The target was an H-NS histone family protein from Rhizobium.

Target sequence: MAVLEDKKKVEVTDIEKLRPELMNLSVNEIDRKIAELLMAKEKIAAVEAEKQREKDLLLAQSAFDKMMDAIQELNGLSRLPDRIRNVLVDEHGSFQPGRYLKKPRS

Starting minibinder sequence: MSIDRRELERMADRLADAIESGNKIAIEELLEQLAGKMDGVDEDDVEEVFRTLIDLVIERAAR

Folding the sequences together gives this model.
């Protein structure tokens, strides 16, 4: 909401005071500067998003590992409910949690 | 017939908390509750319910 209002209110009356050197540029030179800044913004945003994705992945992997460790311990004590055991343990009795790990796709 | 999504979300919240605190008794109780709610559910649906619960627990823990 405020973002759309701000776009309409970004009039240039104050820009002549803040950055008077820009008023000496042609429209084409200004367009080139805008394009360069947009390219930089996109690259910076991509780097920031990738860092956040990496942090989220590490937390998700840790949570999955802790949950599977607890379930495997319960199974070893014969305290895991059968309906859940049948999903996680194969016909040979081998614990198979990897089929439920959601892998990131590249 | 699958379990209600809101109910799974509530279970995921409690399960994520129990995992973070290392409360194995709570984890066992929640898994027993899940197993009880799966009575009469087809085996194919049981796997989907469990996968959905895992995704919800992981999503909560990744915040």
């Amino acid at each position: 909401m405020a973002v759309l209002e701000d776009k309409k209110k970004v009039e240039v009356t104050d820009i002549e005071k803040l950055r008077p050197e820009l008023m000496n540029l042609s429209v084409n030179e200004i367009d080139r500067k805008i394009a360069e800044l947009l390219m930089a913004k996109e690259k910076i945003a991509a780097v920031e998003a990738e860092k956040q994705r990496e942090k989220d992945l590490l937390l998700a992997q840790s949570a999955f590992d802790k949950m599977m460790d607890a379930i495997q311990e319960l199974n070893g004590l014969s305290r895991l409910p059968d309906r859940i055991r049948n999903v996680l343990v194969d016909e040979h009795g081998s614990f198979q949690p990897g089929r439920y790990l959601k892998k990131p796709r590249s | 017939m699958s379990i209600d999504r809101r109910e799974l979300e509530r279970m995921a919240d409690r399960l994520a908390d129990a995992i973070e605190s290392g409360n194995k008794i709570a984890i066992e109780e929640l898994l027993e509750q899940l197993a009880g709610k799966m009575d009469g559910v087809d085996e194919d649906d049981v796997e989907e319910v469990f996968r959905t619960l895992i995704d919800l627990v992981i999503e909560r823990a990744a915040r």

All structures and binding effects described here were computed, not measured.

## Design 1: E28Y and V41Q

Swapping E28Y into the binder's second helix and V41Q into the following loop was predicted to be harmful. E28 had rested against target L74 and formed a salt bridge with target R79, while the V41 backbone hydrogen-bonded to target R83. Tyrosine adds bulk and removes the charge, but the variant could not be placed reliably, so the cause stayed unresolved. The starting binder remained the template.

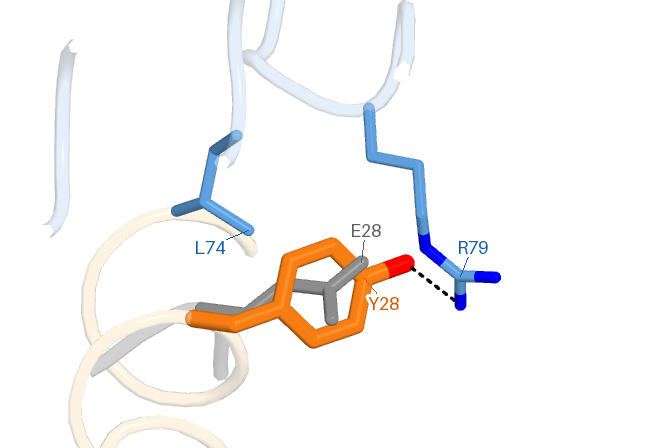
E28Y beside target L74 and R79, with the old side chain in gray, the new one in orange and target residues in blue. In every panel, a dashed line is a polar contact in that particular model; the discussion ignores those that don't recur across predictions.

## Design 2: E32N

With E32N in helix 2, the binder was predicted to bind more tightly. The glutamate had leaned on target P81, whereas the shorter, uncharged asparagine only grazed target R79 and P81. Binder L31 also lost its contact with that proline. These sparser contacts did not explain the gain. E32N entered the template.

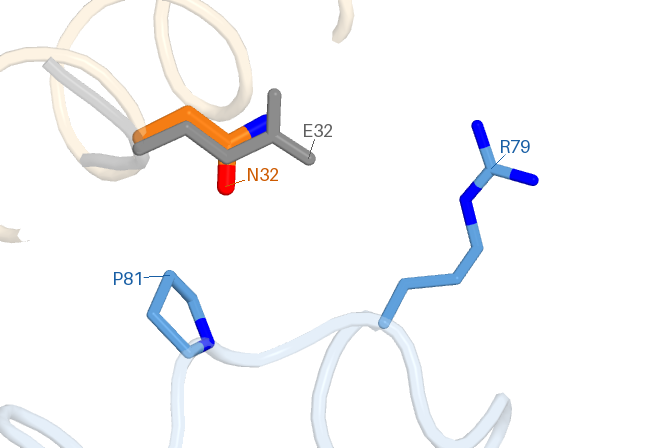
E32N near target R79 and P81.

## Design 3: A35F and E43W

The pair A35F, in helix 2, and E43W, in helix 3, was predicted to be strongly deleterious. A35 had sat against target P81, and E43 had just reached target R83. No dependable binding mode emerged. A ring may have been too large for the space that alanine occupied, although the tryptophan could also have been responsible.

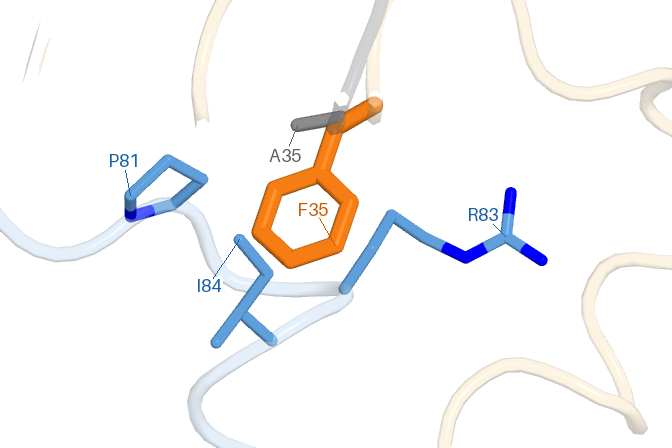
A35F laid onto the template's pose, with target P81, R83 and I84.

## Design 4: E47F and A61L

Two swaps in helix 3, E47F and A61L, gave a design predicted to bind more weakly. E47 had touched target V87 and hydrogen-bonded to target Y100, while A61 brushed target L59 and A63. Phenylalanine cannot supply that hydrogen bond, a possible cost, but the new complex was too uncertain to interpret.

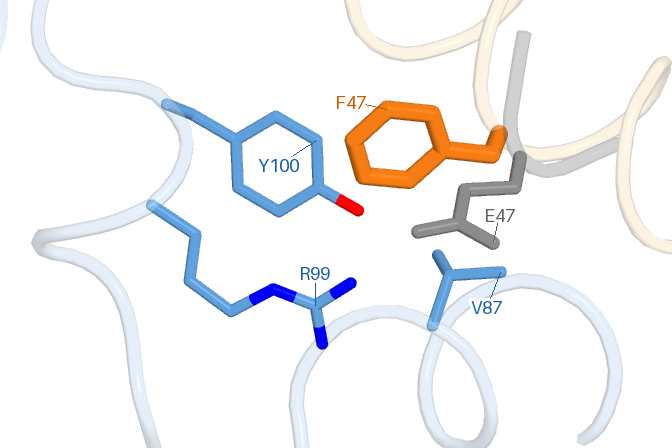
E47F with target V87, R99 and Y100.

## Design 5: D42Q and A61F

Combining D42Q in the loop with A61F near the binder's C terminus was predicted to be harmful. Position 42 only skimmed target R83 before and after. F61 settled against target A63, which the alanine had scarcely reached. The added packing brought no net benefit, and the contacts gave no clear reason for the loss.

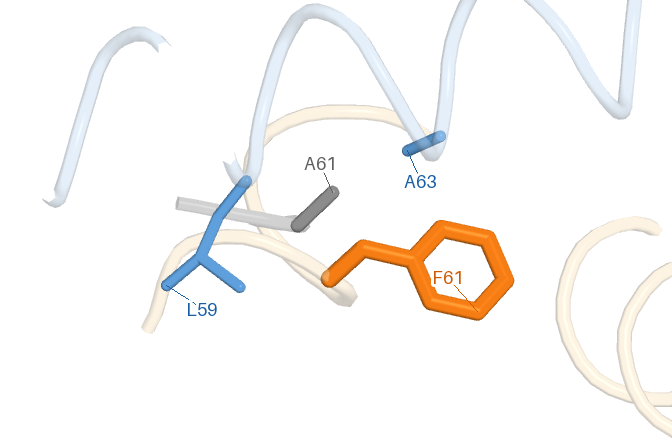
A61F beside target L59 and A63.

## Design 6: I27M, F50D and R51E

Much weaker binding was predicted for I27M in helix 2 together with F50D and R51E in helix 3. I27 had covered target A70, F50 had nestled among target I84, V87 and L88, and R51 had lain against target Y100. The variant found no convincing position. Burying aspartate among hydrophobic side chains is costly, which made F50D a plausible culprit, though it was not tested alone.

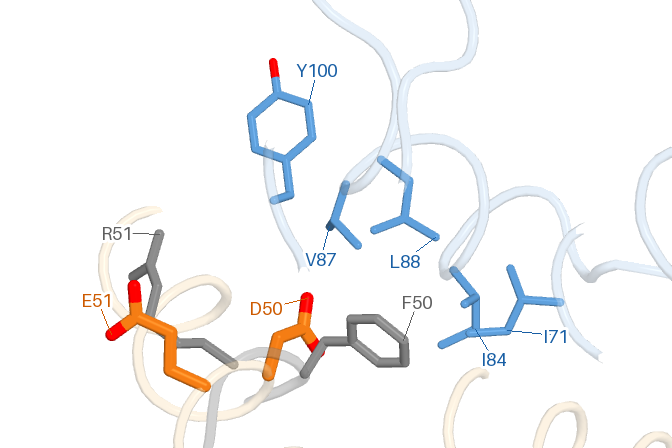
F50D and R51E with target I71, I84, V87, L88 and Y100.

## Design 7: I27E

On its own, I27E was predicted to be very harmful. The isoleucine had made a nonpolar contact with target A70, and with glutamate there the binder could no longer be docked with confidence. An alanine methyl group offers a carboxylate nothing in return for the water it sheds, so this position probably needed a hydrophobic side chain.

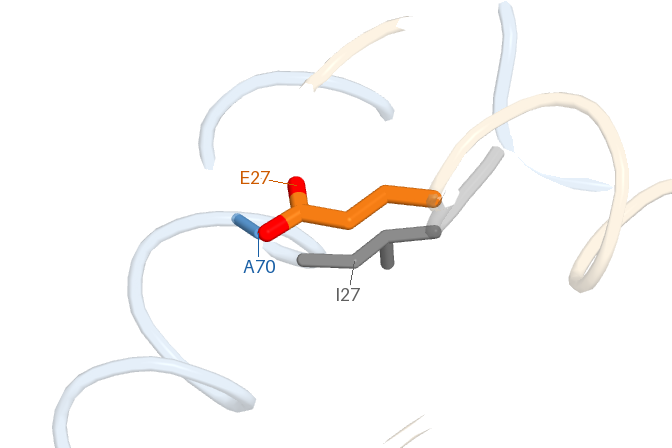
I27E superimposed on the template's pose, next to target A70.

## Design 8: K24R and I54V

The conservative swaps K24R, in helix 2, and I54V, in helix 3, were predicted to be highly beneficial. R24 kept the salt bridge to target E73 and now packed against target A70. V54 retained target F64 and M67 but exchanged Y100 for M68. Elsewhere, binder V46 gained target R83 and V87, and binder F50 reached target M68.

The smaller valine may have let helix 3 seat more closely, but the arginine could equally have contributed. Both swaps passed into the template.

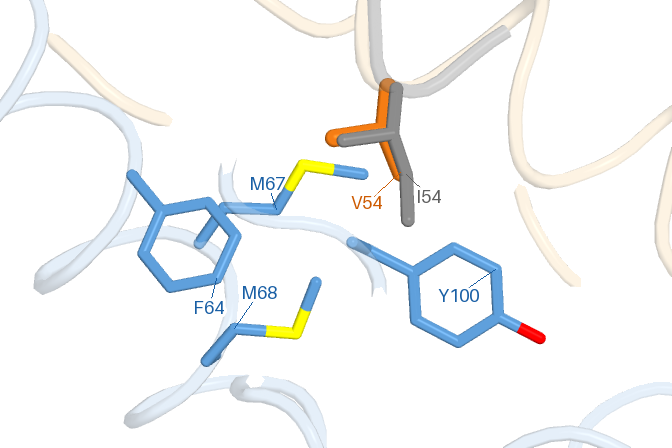
I54V among target F64, M67, M68 and Y100.

## Design 9: E28D and N32G

Shortening two side chains in helix 2, through E28D and N32G, was predicted to be strongly deleterious. D28 preserved the contact with target L74 and the salt bridge with target R79, and G32 still grazed target P81. Farther away, binder M38, D39 and E43 gained contacts with target R83, while binder V46 lost target R83 and V87 and binder E47 lost target Y100.

This mixed exchange hardly accounted for so large a penalty. Glycine and aspartate both form helices poorly, so a less stable helix 2 was one possible explanation.

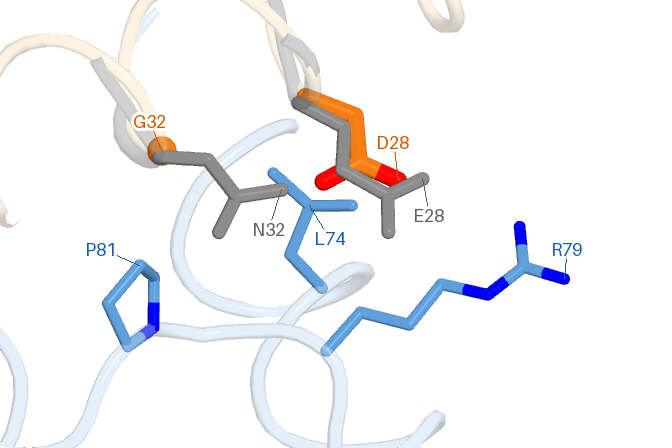
E28D and N32G with target L74, R79 and P81.

## Design 10: R24F

R24F was predicted to be neutral. Phenylalanine gave up the salt bridge to target E73 but lay across target A70, E73, L74 and L77. The broader nonpolar contact apparently made up for the lost charge pair. The template kept R24.

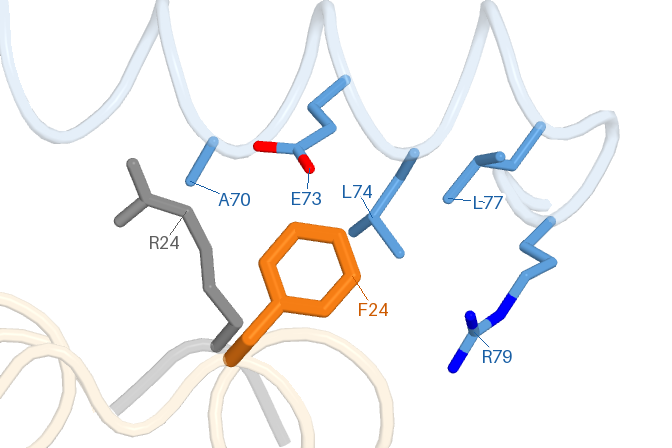
R24F with target A70, E73, L74, L77 and R79.

## Design 11: D42Q

Tried alone, the loop swap D42Q was predicted to be harmless. Both residues made only glancing contact with target R83, so there was little to gain or lose. This pointed toward A61F as the liability in design 5, although the template had changed in between. D42Q was not retained.

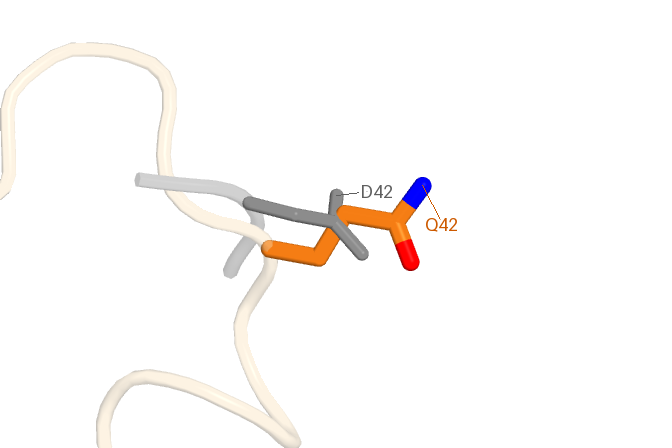
D42Q, with no target residue close enough to be drawn.

## Design 12: R24E, L31Y and L34A

A design carrying R24E, L31Y and L34A, all in helix 2, was predicted to bind far more weakly. R24 had paired with target E73, and both leucines had pressed against target I84. With no trustworthy model of the new complex, each swap remained a suspect: E24 could repel target E73, Y31 could bury a hydroxyl group, and A34 could leave a gap.

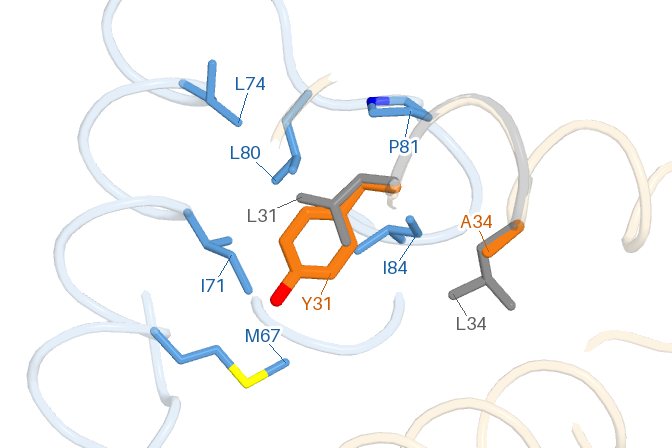
L31Y and L34A laid onto the template's pose, with target M67, I71, L74, L80, P81 and I84.

## Design 13: E28Q and I58V

Predicted binding was about the same after E28Q in helix 2 and I58V in helix 3. Q28 stayed against target L74 and R79 without the salt bridge, and V58 held target A60 and F64 but lost A63. Binder I27 shifted from target A70 to L74, and binder E43 formed a salt bridge with target R83. The charge at position 28 thus seemed dispensable in this setting. Neither swap was kept.

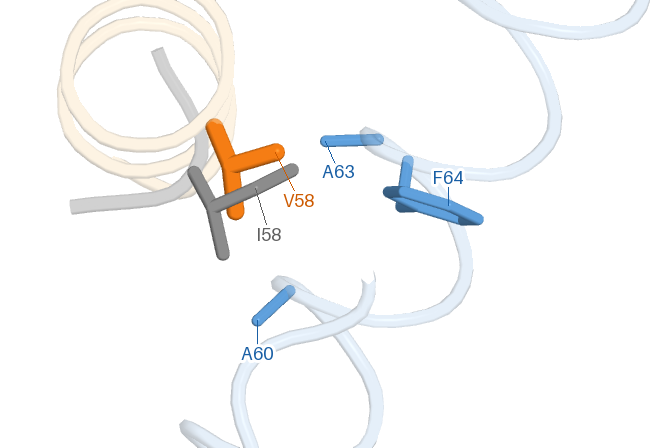
I58V beside target A60, A63 and F64.

## Design 14: L31E, E47L and V54L

Together, L31E in helix 2 and E47L and V54L in helix 3 were predicted to be severely harmful. L31 had contacted target I84, E47 had touched target V87 and Y100 and paired with R99, and V54 had fitted against target F64, M67 and M68. The variant's placement was uncertain. A charge facing target I84 was a likely burden, but the loss of the E47 carboxylate or crowding at position 54 could also have mattered.

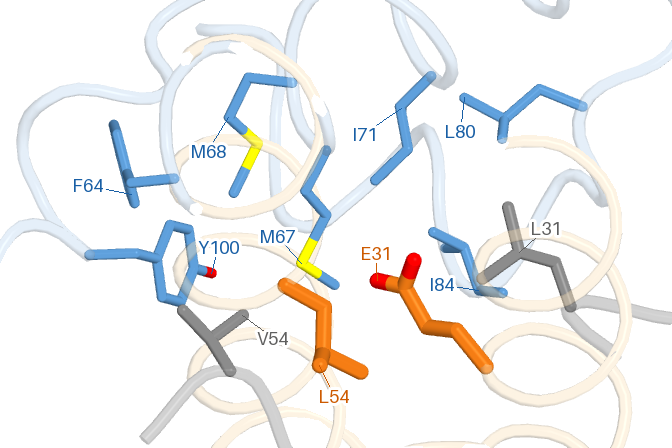
V54L and L31E overlaid on the template's pose, with target F64, M67, M68, I71, L80, I84 and Y100.

## Design 15: I58L

The swap I58L was predicted to be neutral. Leucine met the same target residues as isoleucine, A60, A63 and F64, while binder V54 lost target M68 and binder E43 gained a salt bridge to target R83. Along with design 13, this suggested a site tolerant of different aliphatic shapes. I58 stayed in the template.

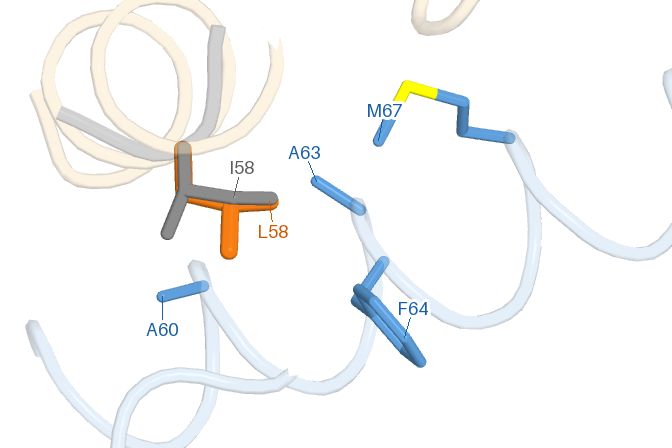
I58L with target A60, A63, F64 and M67.

## Design 16: L15F

In helix 1, L15F was predicted to be harmless. The ring rested on target M67, which leucine had only brushed, and binder L31 regained target P81. Binder I19, V54 and V57 already surrounded that methionine, so further coverage may have added little. The swap was not carried forward.

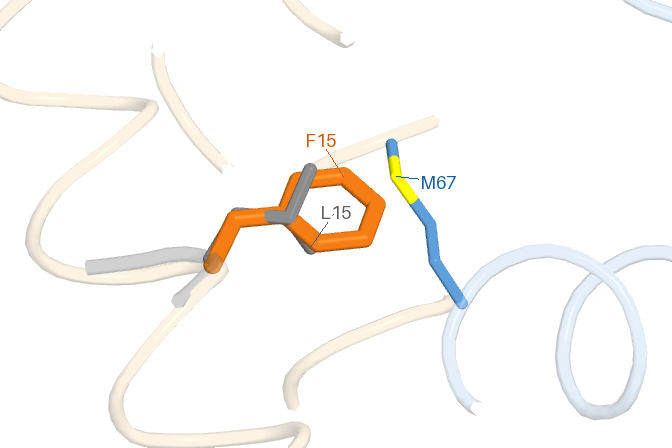
L15F next to target M67.

## Design 17: M38I, D39T and E43Q

The swaps M38I, D39T and E43Q, in and around the binder's loop, were predicted to be deleterious. I38 packed against target R83 but lacked the backbone hydrogen bond that M38 had made to it. T39 had no lasting target contact, and Q43 merely skimmed target R83, N86 and V87. Binder L31 and V54 gained target P81 and L101, respectively, while binder E47 lost target Y100 and binder F50 lost target M68 and I71.

The cost may have come from the missing hydrogen bond or from removing two negative charges near an arginine.

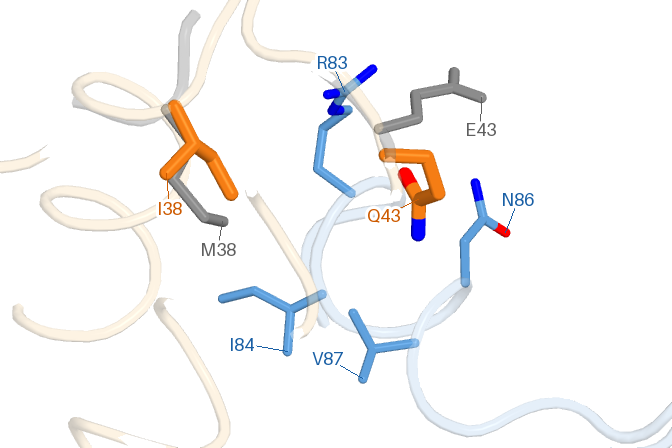
M38I and E43Q with target R83, I84, N86 and V87.

## Design 18: L31F, V41W and D42T

L31F in helix 2, joined by V41W and D42T in the loop, was predicted to be helpful. Where leucine had engaged only target I84, F31 spanned target I71, L74, L80, P81 and I84. W41 kept the backbone hydrogen bond to target R83, and T42 remained peripheral. Binder M38 gained packing against target R83 and I84, and binder F50 traded target M68 for L101. Binder L34 and E47 lost target I84 and Y100, respectively.

Fuller occupation of a hydrophobic pocket by F31 was the most apparent explanation, though no variant isolated it. All three swaps were kept.

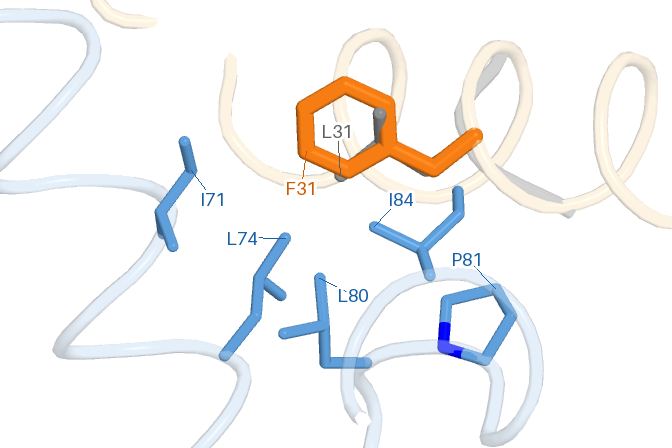
L31F among target I71, L74, L80, P81 and I84.

## What the predictions favored

Design 18 was the best overall. It carried K24R, L31F, E32N, V41W, D42T and I54V, and was predicted to bind far more tightly than the starting binder, through a confidently modelled interface.

Final sequence: MSIDRRELERMADRLADAIESGNRIAIEELFNQLAGKMDGWTEDDVEEVFRTLVDLVIERAAR

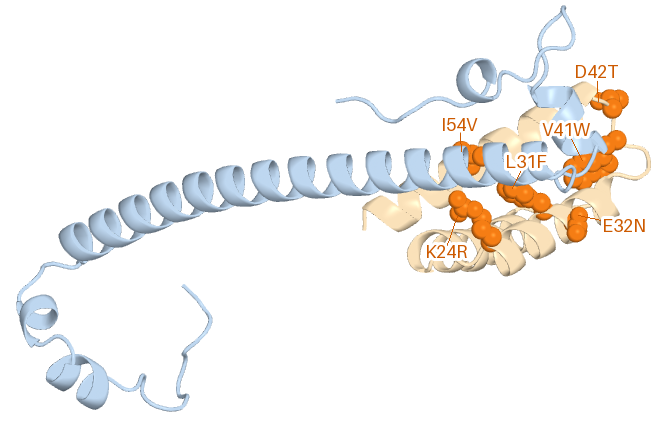
The final complex, with the target in pale blue, the binder in pale orange and side chains that differ from the start as orange spheres.

The predictions favored a hydrophobic face built mainly from binder helices 2 and 3. Aromatic F31 and F50 covered the patch around target I71 and I84, nonpolar I27 met target A70, and compact V54 met target M67. Position 58 accepted several aliphatic residues against target A60 and F64.

At the rim, binder position 24 could use either arginine or phenylalanine near target E73. Position 28 appeared to accept glutamate or glutamine beside target R79, and asparagine was preferred to glutamate at 32. The best design also held target R83 through backbone hydrogen bonds from positions 38 and 41 and a salt bridge from E43.

The clearest thing to avoid was an acidic residue on the hydrophobic face, shown directly at binder position 27 and suggested by combined swaps at 31 and 50. More tentatively, the predictions disfavored bulky residues at 35 and 61, glycine and aspartate introduced together into helix 2, and changes around the loop that gave up a backbone hydrogen bond to target R83.